A binder for this site on CheW, a chemotaxis protein from Bacillota, had to cover two kinds of surface at once. A short helix and neighbouring strands offered hydrophobic side chains, while among them lay charged groups and exposed backbone, which are costly to bury without a polar partner. All structures and changes in binding described here came from computation, not from measurement.

Target sequence: MSENTALATVMATDDLSNRFLTFAIEDTIYGISLVNVLEIIGIQSITAVPNIPSHVKGLINLRGKVVPVIDTRLKMNKSERPYDDLTCIIVIDIQDMHIGLIVDSVSEVISVDLNKAAVPPKTYVQENQFLSSVVQRENHTVLNIDLEKFLATDLRPY

The starting binder was a helical miniprotein of 93 residues: SSDEEMNELMHSNSKFPPGSLQYIAGQVLLHRLRRKARRGEFTAEDEDVLARLLVVLGFSEENARRMMEVLGLTAEQRRRVVRLFRRYYREAQ

Predicted structure:
Amino acid sequence: MSENTALATVMATDDLSNRFLTFAIEDTIYGISLVNVLEIIGIQSITAVPNIPSHVKGLINLRGKVVPVIDTRLKMNKSERPYDDLTCIIVIDIQDMHIGLIVDSVSEVISVDLNKAAVPPKTYVQENQFLSSVVQRENHTVLNIDLEKFLATDLRPY
Amino acid sequence: SSDEEMNELMHSNSKFPPGSLQYIAGQVLLHRLRRKARRGEFTAEDEDVLARLLVVLGFSEENARRMMEVLGLTAEQRRRVVRLFRRYYREAQ
């Protein structure tokens, strides 16, 4: 995405309907609905918490609010990697909880006509039951995530 | 860290709230511009984009200068962006 195209998005007056934040995990681009996104921050100190799943890396302090953070690679059963200056935490609001998703990098905000979005191929669905749709872009494919499905076990009480 | 300072400047100075399209898209653009600055790939087009972004987000000149420093722009780049920022700020009045 060119910087002028990104600037046009900042200047837009449309609401969040059909808008997605895209991010990278390994060589794959995923999307999540902008209705759930509060902010994007860089990686910061994470306070480890005992006796929690390995994909839950711990807690961050965001302006006095304690926010649990999930390593998206580990949640997807992929290999963990060291965090770097491209690593971001996407802070989302879902079911009145704030959760940070650690991603390899953020890419762009896109508009998706969900009436024209492709259904994920059955092979993808079998291996990635959290996908809601697939969008073909000029140079890549975006795999949209159903956050409720993706985080189902993380949102349940103990 | 400079990432943390960039985020706090955005949070403290943006006229758009977290969760809004403009806030999130602005953050995506700032992250891209910072990456270009760190790699020495910051062009005149990027200078123009940054100036317009900071005006749209509602930054004062003082805080826009602070953001330019946090992004790692050179003194020459900052002077050019400030000039553009002042122009666009007046046009937006």

## Candidate 1: N7→Y + V49→K

Binder N7, in helix 1, lay against target I41, and binder V49, in helix 3, against target E3, N4 and L7. The pair was predicted to leave binding essentially unchanged, so the starting design remained the running best. Tyrosine spread across target I40, I41 and G42, while lysine found no lasting partner. A gain and a loss may have cancelled.

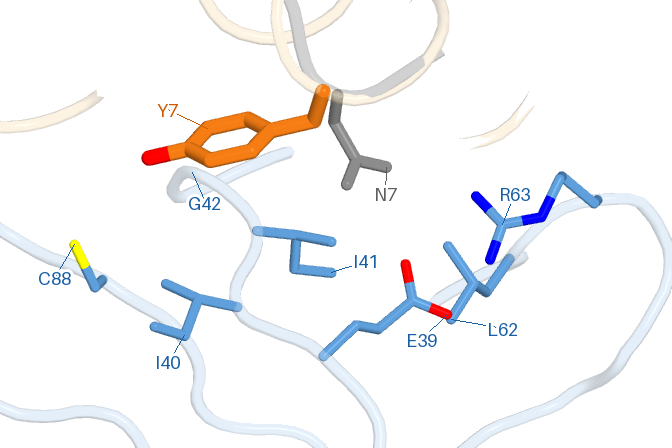
N7→Y beside target I40, I41 and G42, with the old side chain gray, the new one orange and target residues blue. Dashes in these pictures mark polar contacts in a single prediction; the text follows the consensus of the predictions, so the two can differ.

## Candidate 2: I24→Q + R35→L

In binder helix 2, I24 rested on target L34 and V37, and R35 on target L86. The variant was predicted to perform far worse than the running best. No reliable bound arrangement emerged. A polar amide on a hydrophobic patch was a plausible cause, though the loss of arginine could also have mattered.

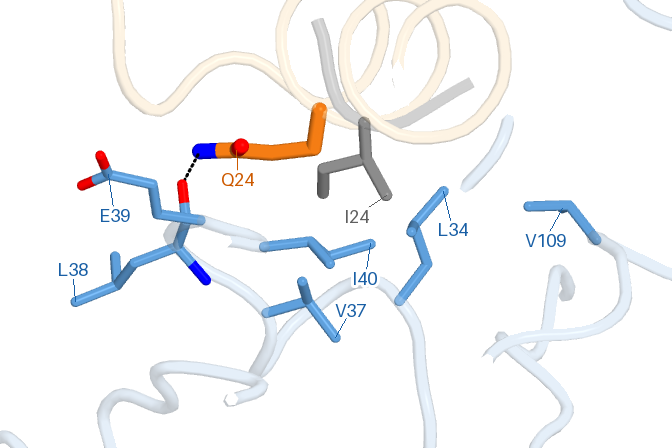
I24→Q with target L34 and V37.

## Candidate 3: D3→T + G19→F

Binder D3 touched target G42, and binder G19, in a loop, formed a backbone-to-backbone hydrogen bond with target L38. With both substitutions, the modelled interaction was severely undermined. Threonine reached target I41 and G42, and phenylalanine met target E39 and R63, but the backbone bond disappeared. Glycine's flexibility and small size probably allowed that close approach.

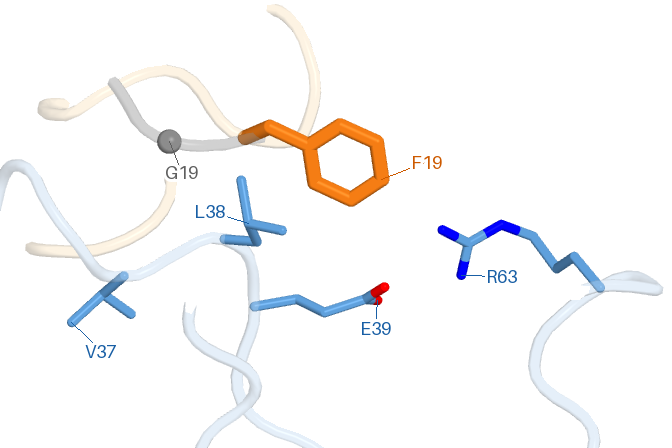
G19→F with target L38, E39 and R63.

## Candidate 4: V28→L + L33→N + K36→S

Along binder helix 2, V28 contacted target E108, L33 grazed target E3, and K36 formed a salt bridge with that same glutamate. The combination seemed to hurt predicted binding badly. The complex could not be modelled with confidence, so crowding by leucine, a helix weakened by asparagine and the missing charge all remained possible explanations.

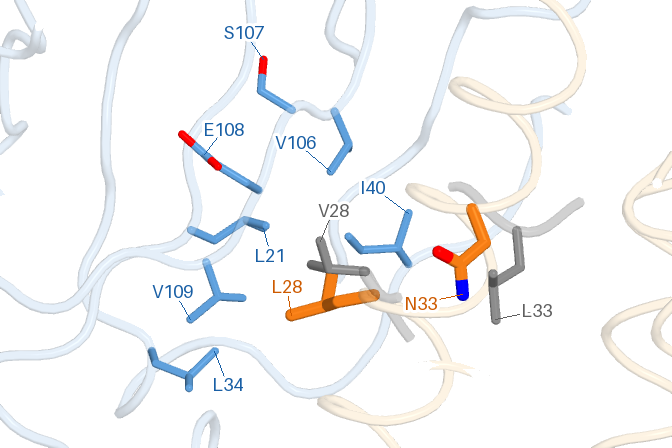
V28→L + L33→N with target V106, S107 and E108.

## Candidate 5: A25→F + E45→L

Binder A25 sat against T9 and V10 of the target helix, and binder E45 hydrogen-bonded to target N4. These substitutions greatly weakened predicted binding. Phenylalanine reached target A6, L7, V10 and V109, but binder L29 lost target E3 and A6, and the new leucine had no stable contact. The ring may have wedged the helices apart.

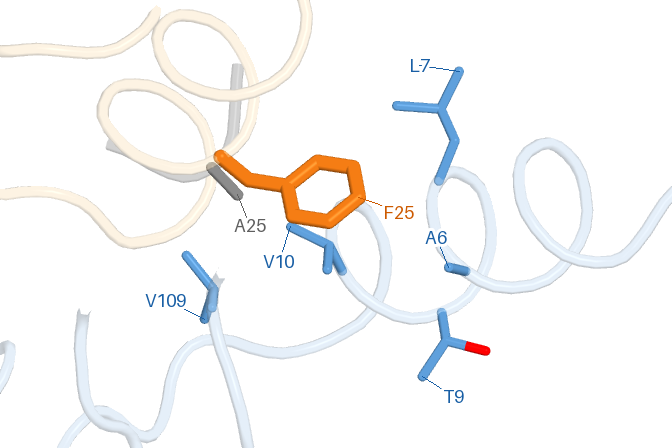
A25→F with target A6, L7, V10 and V109.

## Candidate 6: N7→R + L21→F + H31→L

Binder N7 touched target I41, binder L21 lay on target R19, and binder H31 contacted target I40, C88 and V106. The variant was computed to perform on par with the running best and was not kept. Phenylalanine spread over target T9, A12, L16, R19 and L34. This extra coverage perhaps offset two drawbacks: leucine only brushed target I40 and C88, and arginine, though touching target I41 and L62, approached the positive target R63.

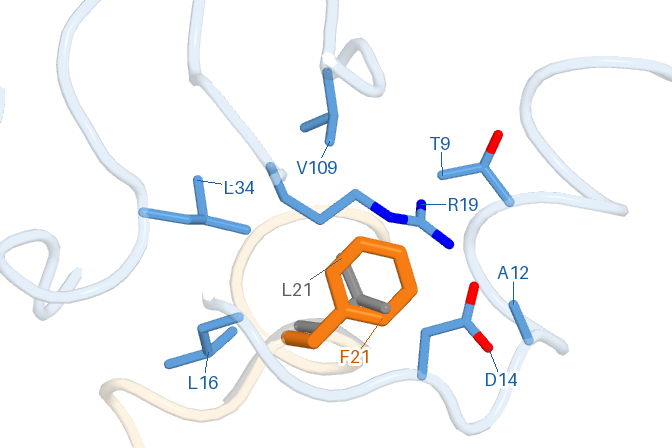
L21→F with target T9, A12, L16, R19 and L34.

## Candidate 7: H11→E + K36→N

Binder H11 leaned on target R63 and hydrogen-bonded to it, while binder K36 paired with target E3. Once both were replaced, the predicted interaction was deeply undermined. No trustworthy complex was obtained, although glutamate might have been expected to suit arginine. As in candidate 4, the lysine salt bridge had been removed, which suggested its importance without isolating it.

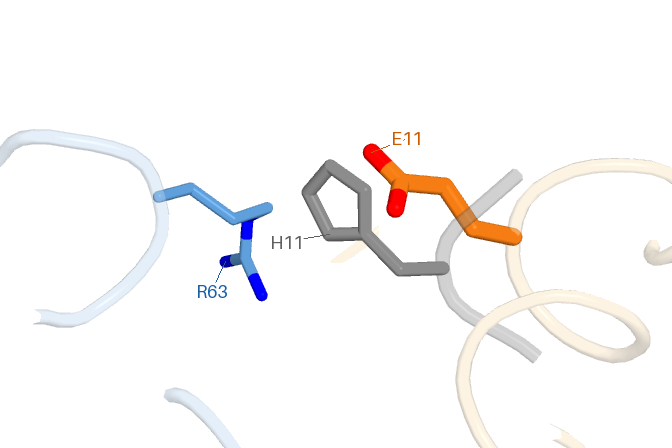
H11→E with target R63.

## Candidate 8: E8→L + R32→M

Binder E8 formed a salt bridge with target R63. Binder R32 formed another with target E3 and hydrogen-bonded to the backbone of target M1. The pair appeared very harmful to modelled binding. Leucine and methionine still touched target R63 and E3, respectively, but probably left those charges poorly compensated.

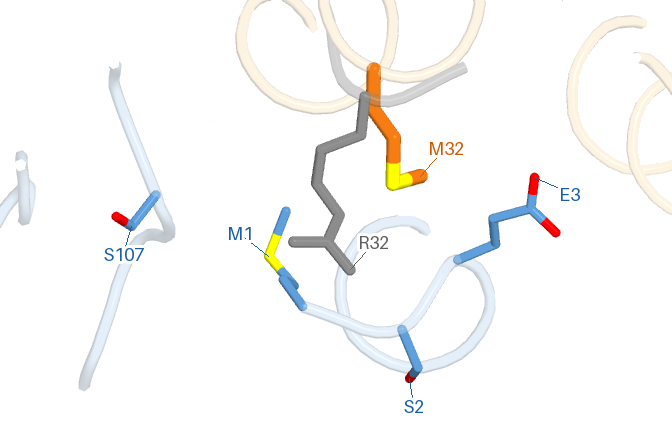
R32→M with target M1 and E3.

## Candidate 9: R39→M + L53→T

Binder R39 skimmed target L86, and binder L53, in helix 3, covered target L7 and V10. Together the substitutions weakened predicted binding. Methionine made no persistent contact, and threonine barely reached target L7. The smaller, more polar residue presumably covered that hydrophobic face less well.

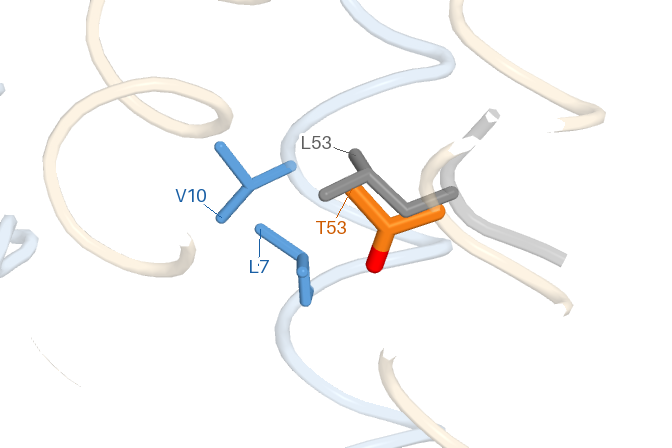
L53→T with target L7 and V10.

## Candidate 10: H11→R + Q22→R

Binder H11 hydrogen-bonded to target R63, and binder Q22 to the backbone of target A12. In the prediction, this variant performed far worse than the running best. Binder R22 kept the backbone bond and added contact with target V10. Binder R11, however, placed a positive charge beside target R63, whose salt bridge with binder E8 vanished, making repulsion a likely contributor.

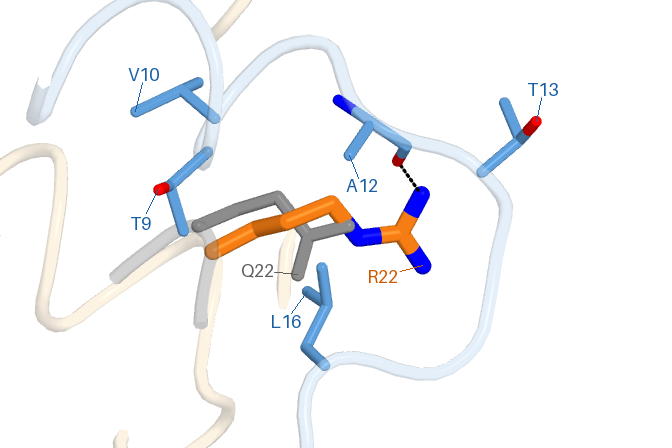
Q22→R with target V10 and A12.

## Candidate 11: R32→D + R38→H

Binder R32 and R38 formed salt bridges with target E3 and D85, respectively. With both replaced, the computed interaction was undermined. Aspartate put a negative charge near target E3, and histidine touched target D85 without an ion pair. These acidic parts of the target appeared to prefer positive partners.

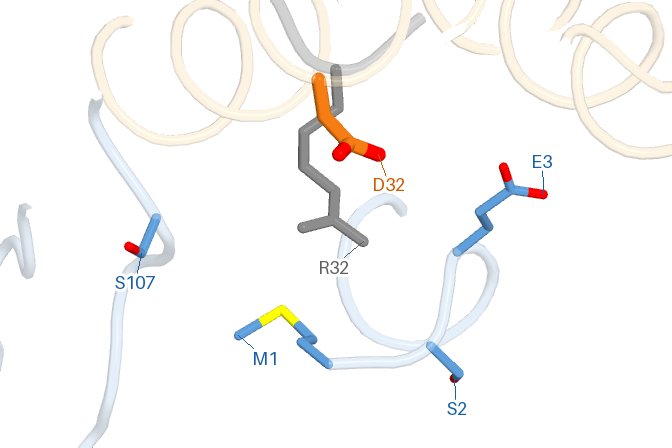
R32→D with target M1 and E3.

## Candidate 12: D3→N + N7→Q

In binder helix 1, D3 and N7 rested on target G42 and I41, respectively. The substitutions seemed to help predicted binding, and this candidate became the running best. Both contacts survived, and glutamine added a hydrogen bond to the backbone of target G42. Its extra methylene probably supplied the reach, though removing the aspartate's charge may also have helped.

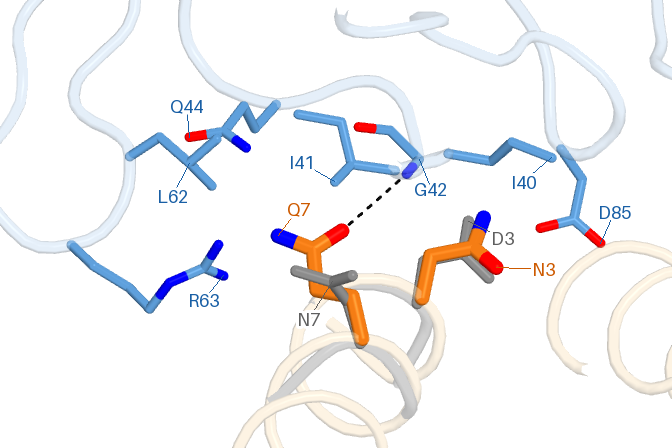
D3→N + N7→Q with target I41 and G42.

## Candidate 13: R32→K + R35→H + R80→E

In the running best, binder R32 engaged target E3 and the M1 backbone, and binder R35 touched target L86 and hydrogen-bonded to the V106 backbone. Binder R80, in helix 5, had no regular partner. The three substitutions strengthened predicted binding and were carried forward.

Lysine turned to hydrogen-bond with the backbone of target S107, histidine kept target L86 and bonded to target D85, and glutamate stayed off the interface. Binder N3 gained a bond to the target I43 backbone, while binder Q7 lost its bond to target G42. Unlike methionine or aspartate, lysine preserved a positive hydrogen-bond donor at position 32, although no single substitution could be credited.

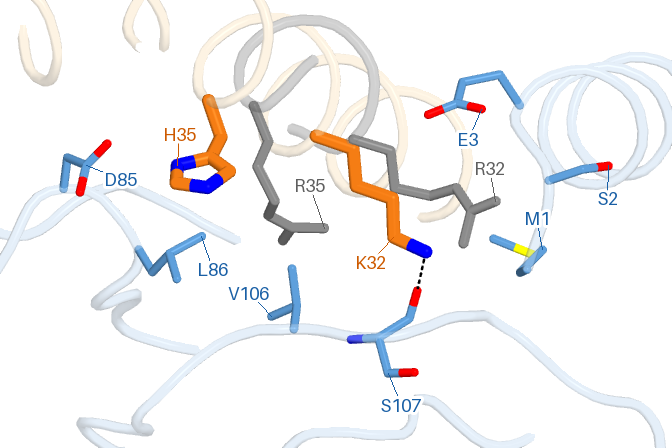
R32→K + R35→H with target D85, L86 and S107.

## Candidate 14: A25→M + L53→Y

Binder A25 contacted target T9 and V10, and binder L53 contacted target L7 and V10. The variant was expected to perform worse than the running best. Methionine reached target V10 and V109, tyrosine only grazed target L7, and the salt bridge from binder K36 to target E3 was lost. Larger side chains apparently disturbed the fit against the target helix.

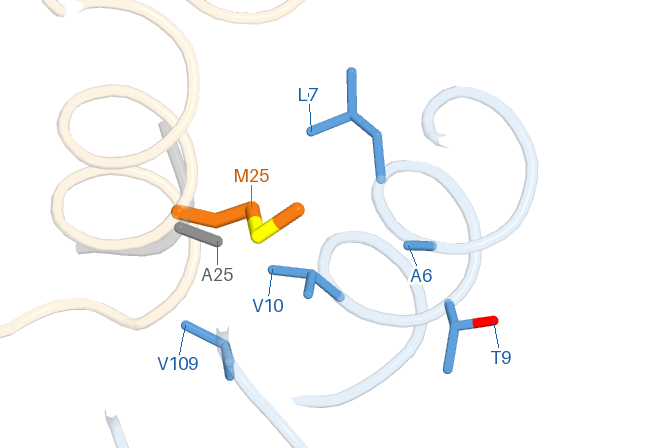
A25→M with target T9, V10 and V109.

## Candidate 15: L21→D + I24→V + Q27→M

Binder L21 lay on target R19 and L34, and binder I24 on target L34 and V37. Binder Q27 touched target E39 and I40 and hydrogen-bonded to the I40 backbone. After these substitutions, the predicted interaction was sharply undermined. Aspartate gained a salt bridge with target R19 and valine kept the hydrophobic contacts, but methionine could not supply the hydrogen bond. That loss, together with a charge placed against target L34, may have outweighed the new ion pair.

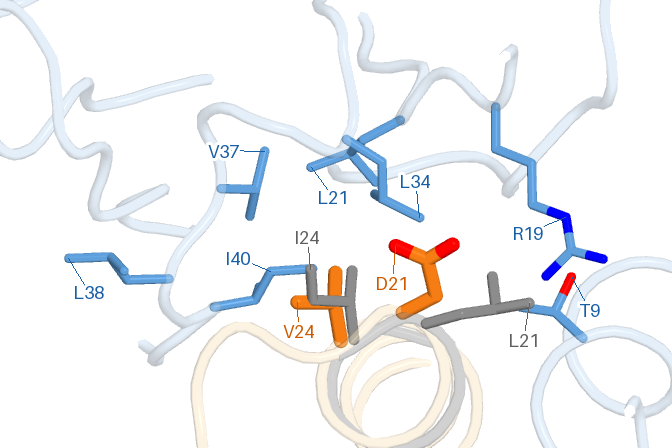
L21→D + I24→V with target R19, L34 and V37.

## Candidate 16: E41→R + F42→L

Binder E41 and F42 sat in a loop, neither in sustained contact with the target. The pair seemed to help computed binding and joined the running best. The new residues also stayed off the interface, and the only contact gained was between binder Q22 and target V10. The contacts did not really explain the result.

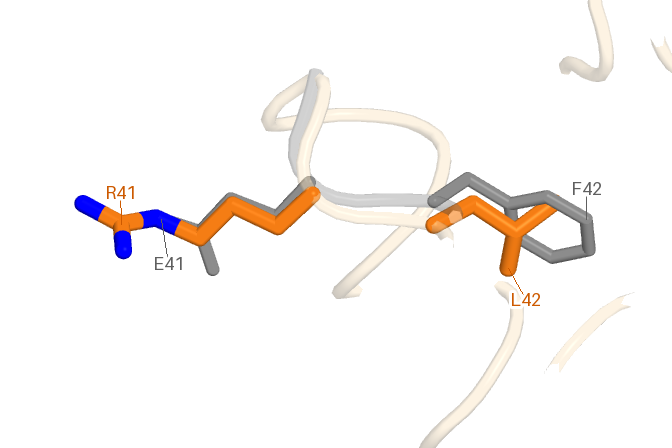
E41→R + F42→L, with no target residue close enough to be drawn.

## Candidate 17: A25→W + L33→I

Binder A25 faced target T9 and V10, and binder L33 lightly touched target E3. The substitutions weakened predicted binding. Tryptophan reached target A6, V10 and V109, while isoleucine lost touch with the target and the binder K36 salt bridge broke. Binder L29 again lost target A6, as it had with phenylalanine and methionine at position 25, suggesting that bulk there displaced neighbouring contacts.

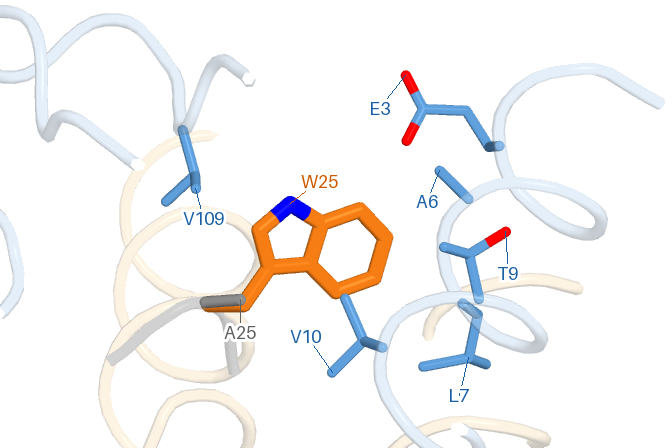
A25→W with target A6, V10 and V109.

## What the target favored

The best design overall was candidate 16, which carried D3→N + N7→Q + R32→K + R35→H + E41→R + F42→L + R80→E and was predicted to bind far better than the starting design.

Final sequence: SSNEEMQELMHSNSKFPPGSLQYIAGQVLLHKLRHKARRGRLTAEDEDVLARLLVVLGFSEENARRMMEVLGLTAEQRREVVRLFRRYYREAQ

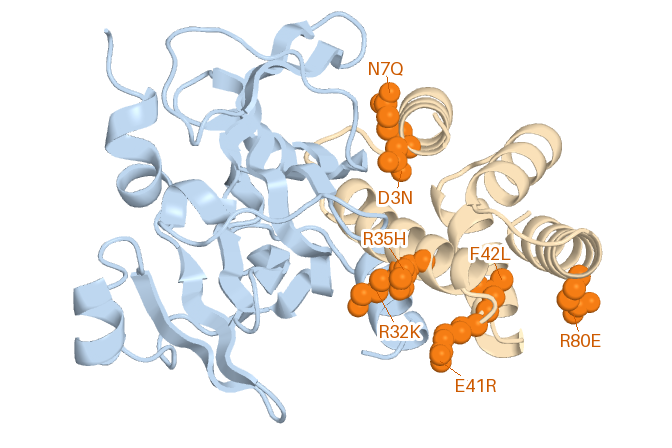
The final complex, with the target pale blue, the binder pale orange and side chains that differ from the start as orange spheres.

Because substitutions always came in groups, preferences at single positions remained inferences. The predictions favored a snug hydrophobic core, with binder A25, L29 and L53 against the target helix, binder I24 on target L34 and V37, and leucine or perhaps phenylalanine at binder position 21.

Around that core, they favored partners for exposed target backbone: binder G19 for target L38, binder Q27 for target I40, binder N3 for target I43 and binder K32 for target S107. Neutral polar binder residues Q7 and H11 suited target R63, and binder H35 suited target D85. Positive binder residues K36 and R38 matched target E3 and D85, respectively.

On the binder, the predictions argued against bulk at positions 19 and 25, polar residues at 24 and 53, either charge at 11, an acid at 21, and loss of the hydrogen bond at 27 or the positive charges at 32 and 36.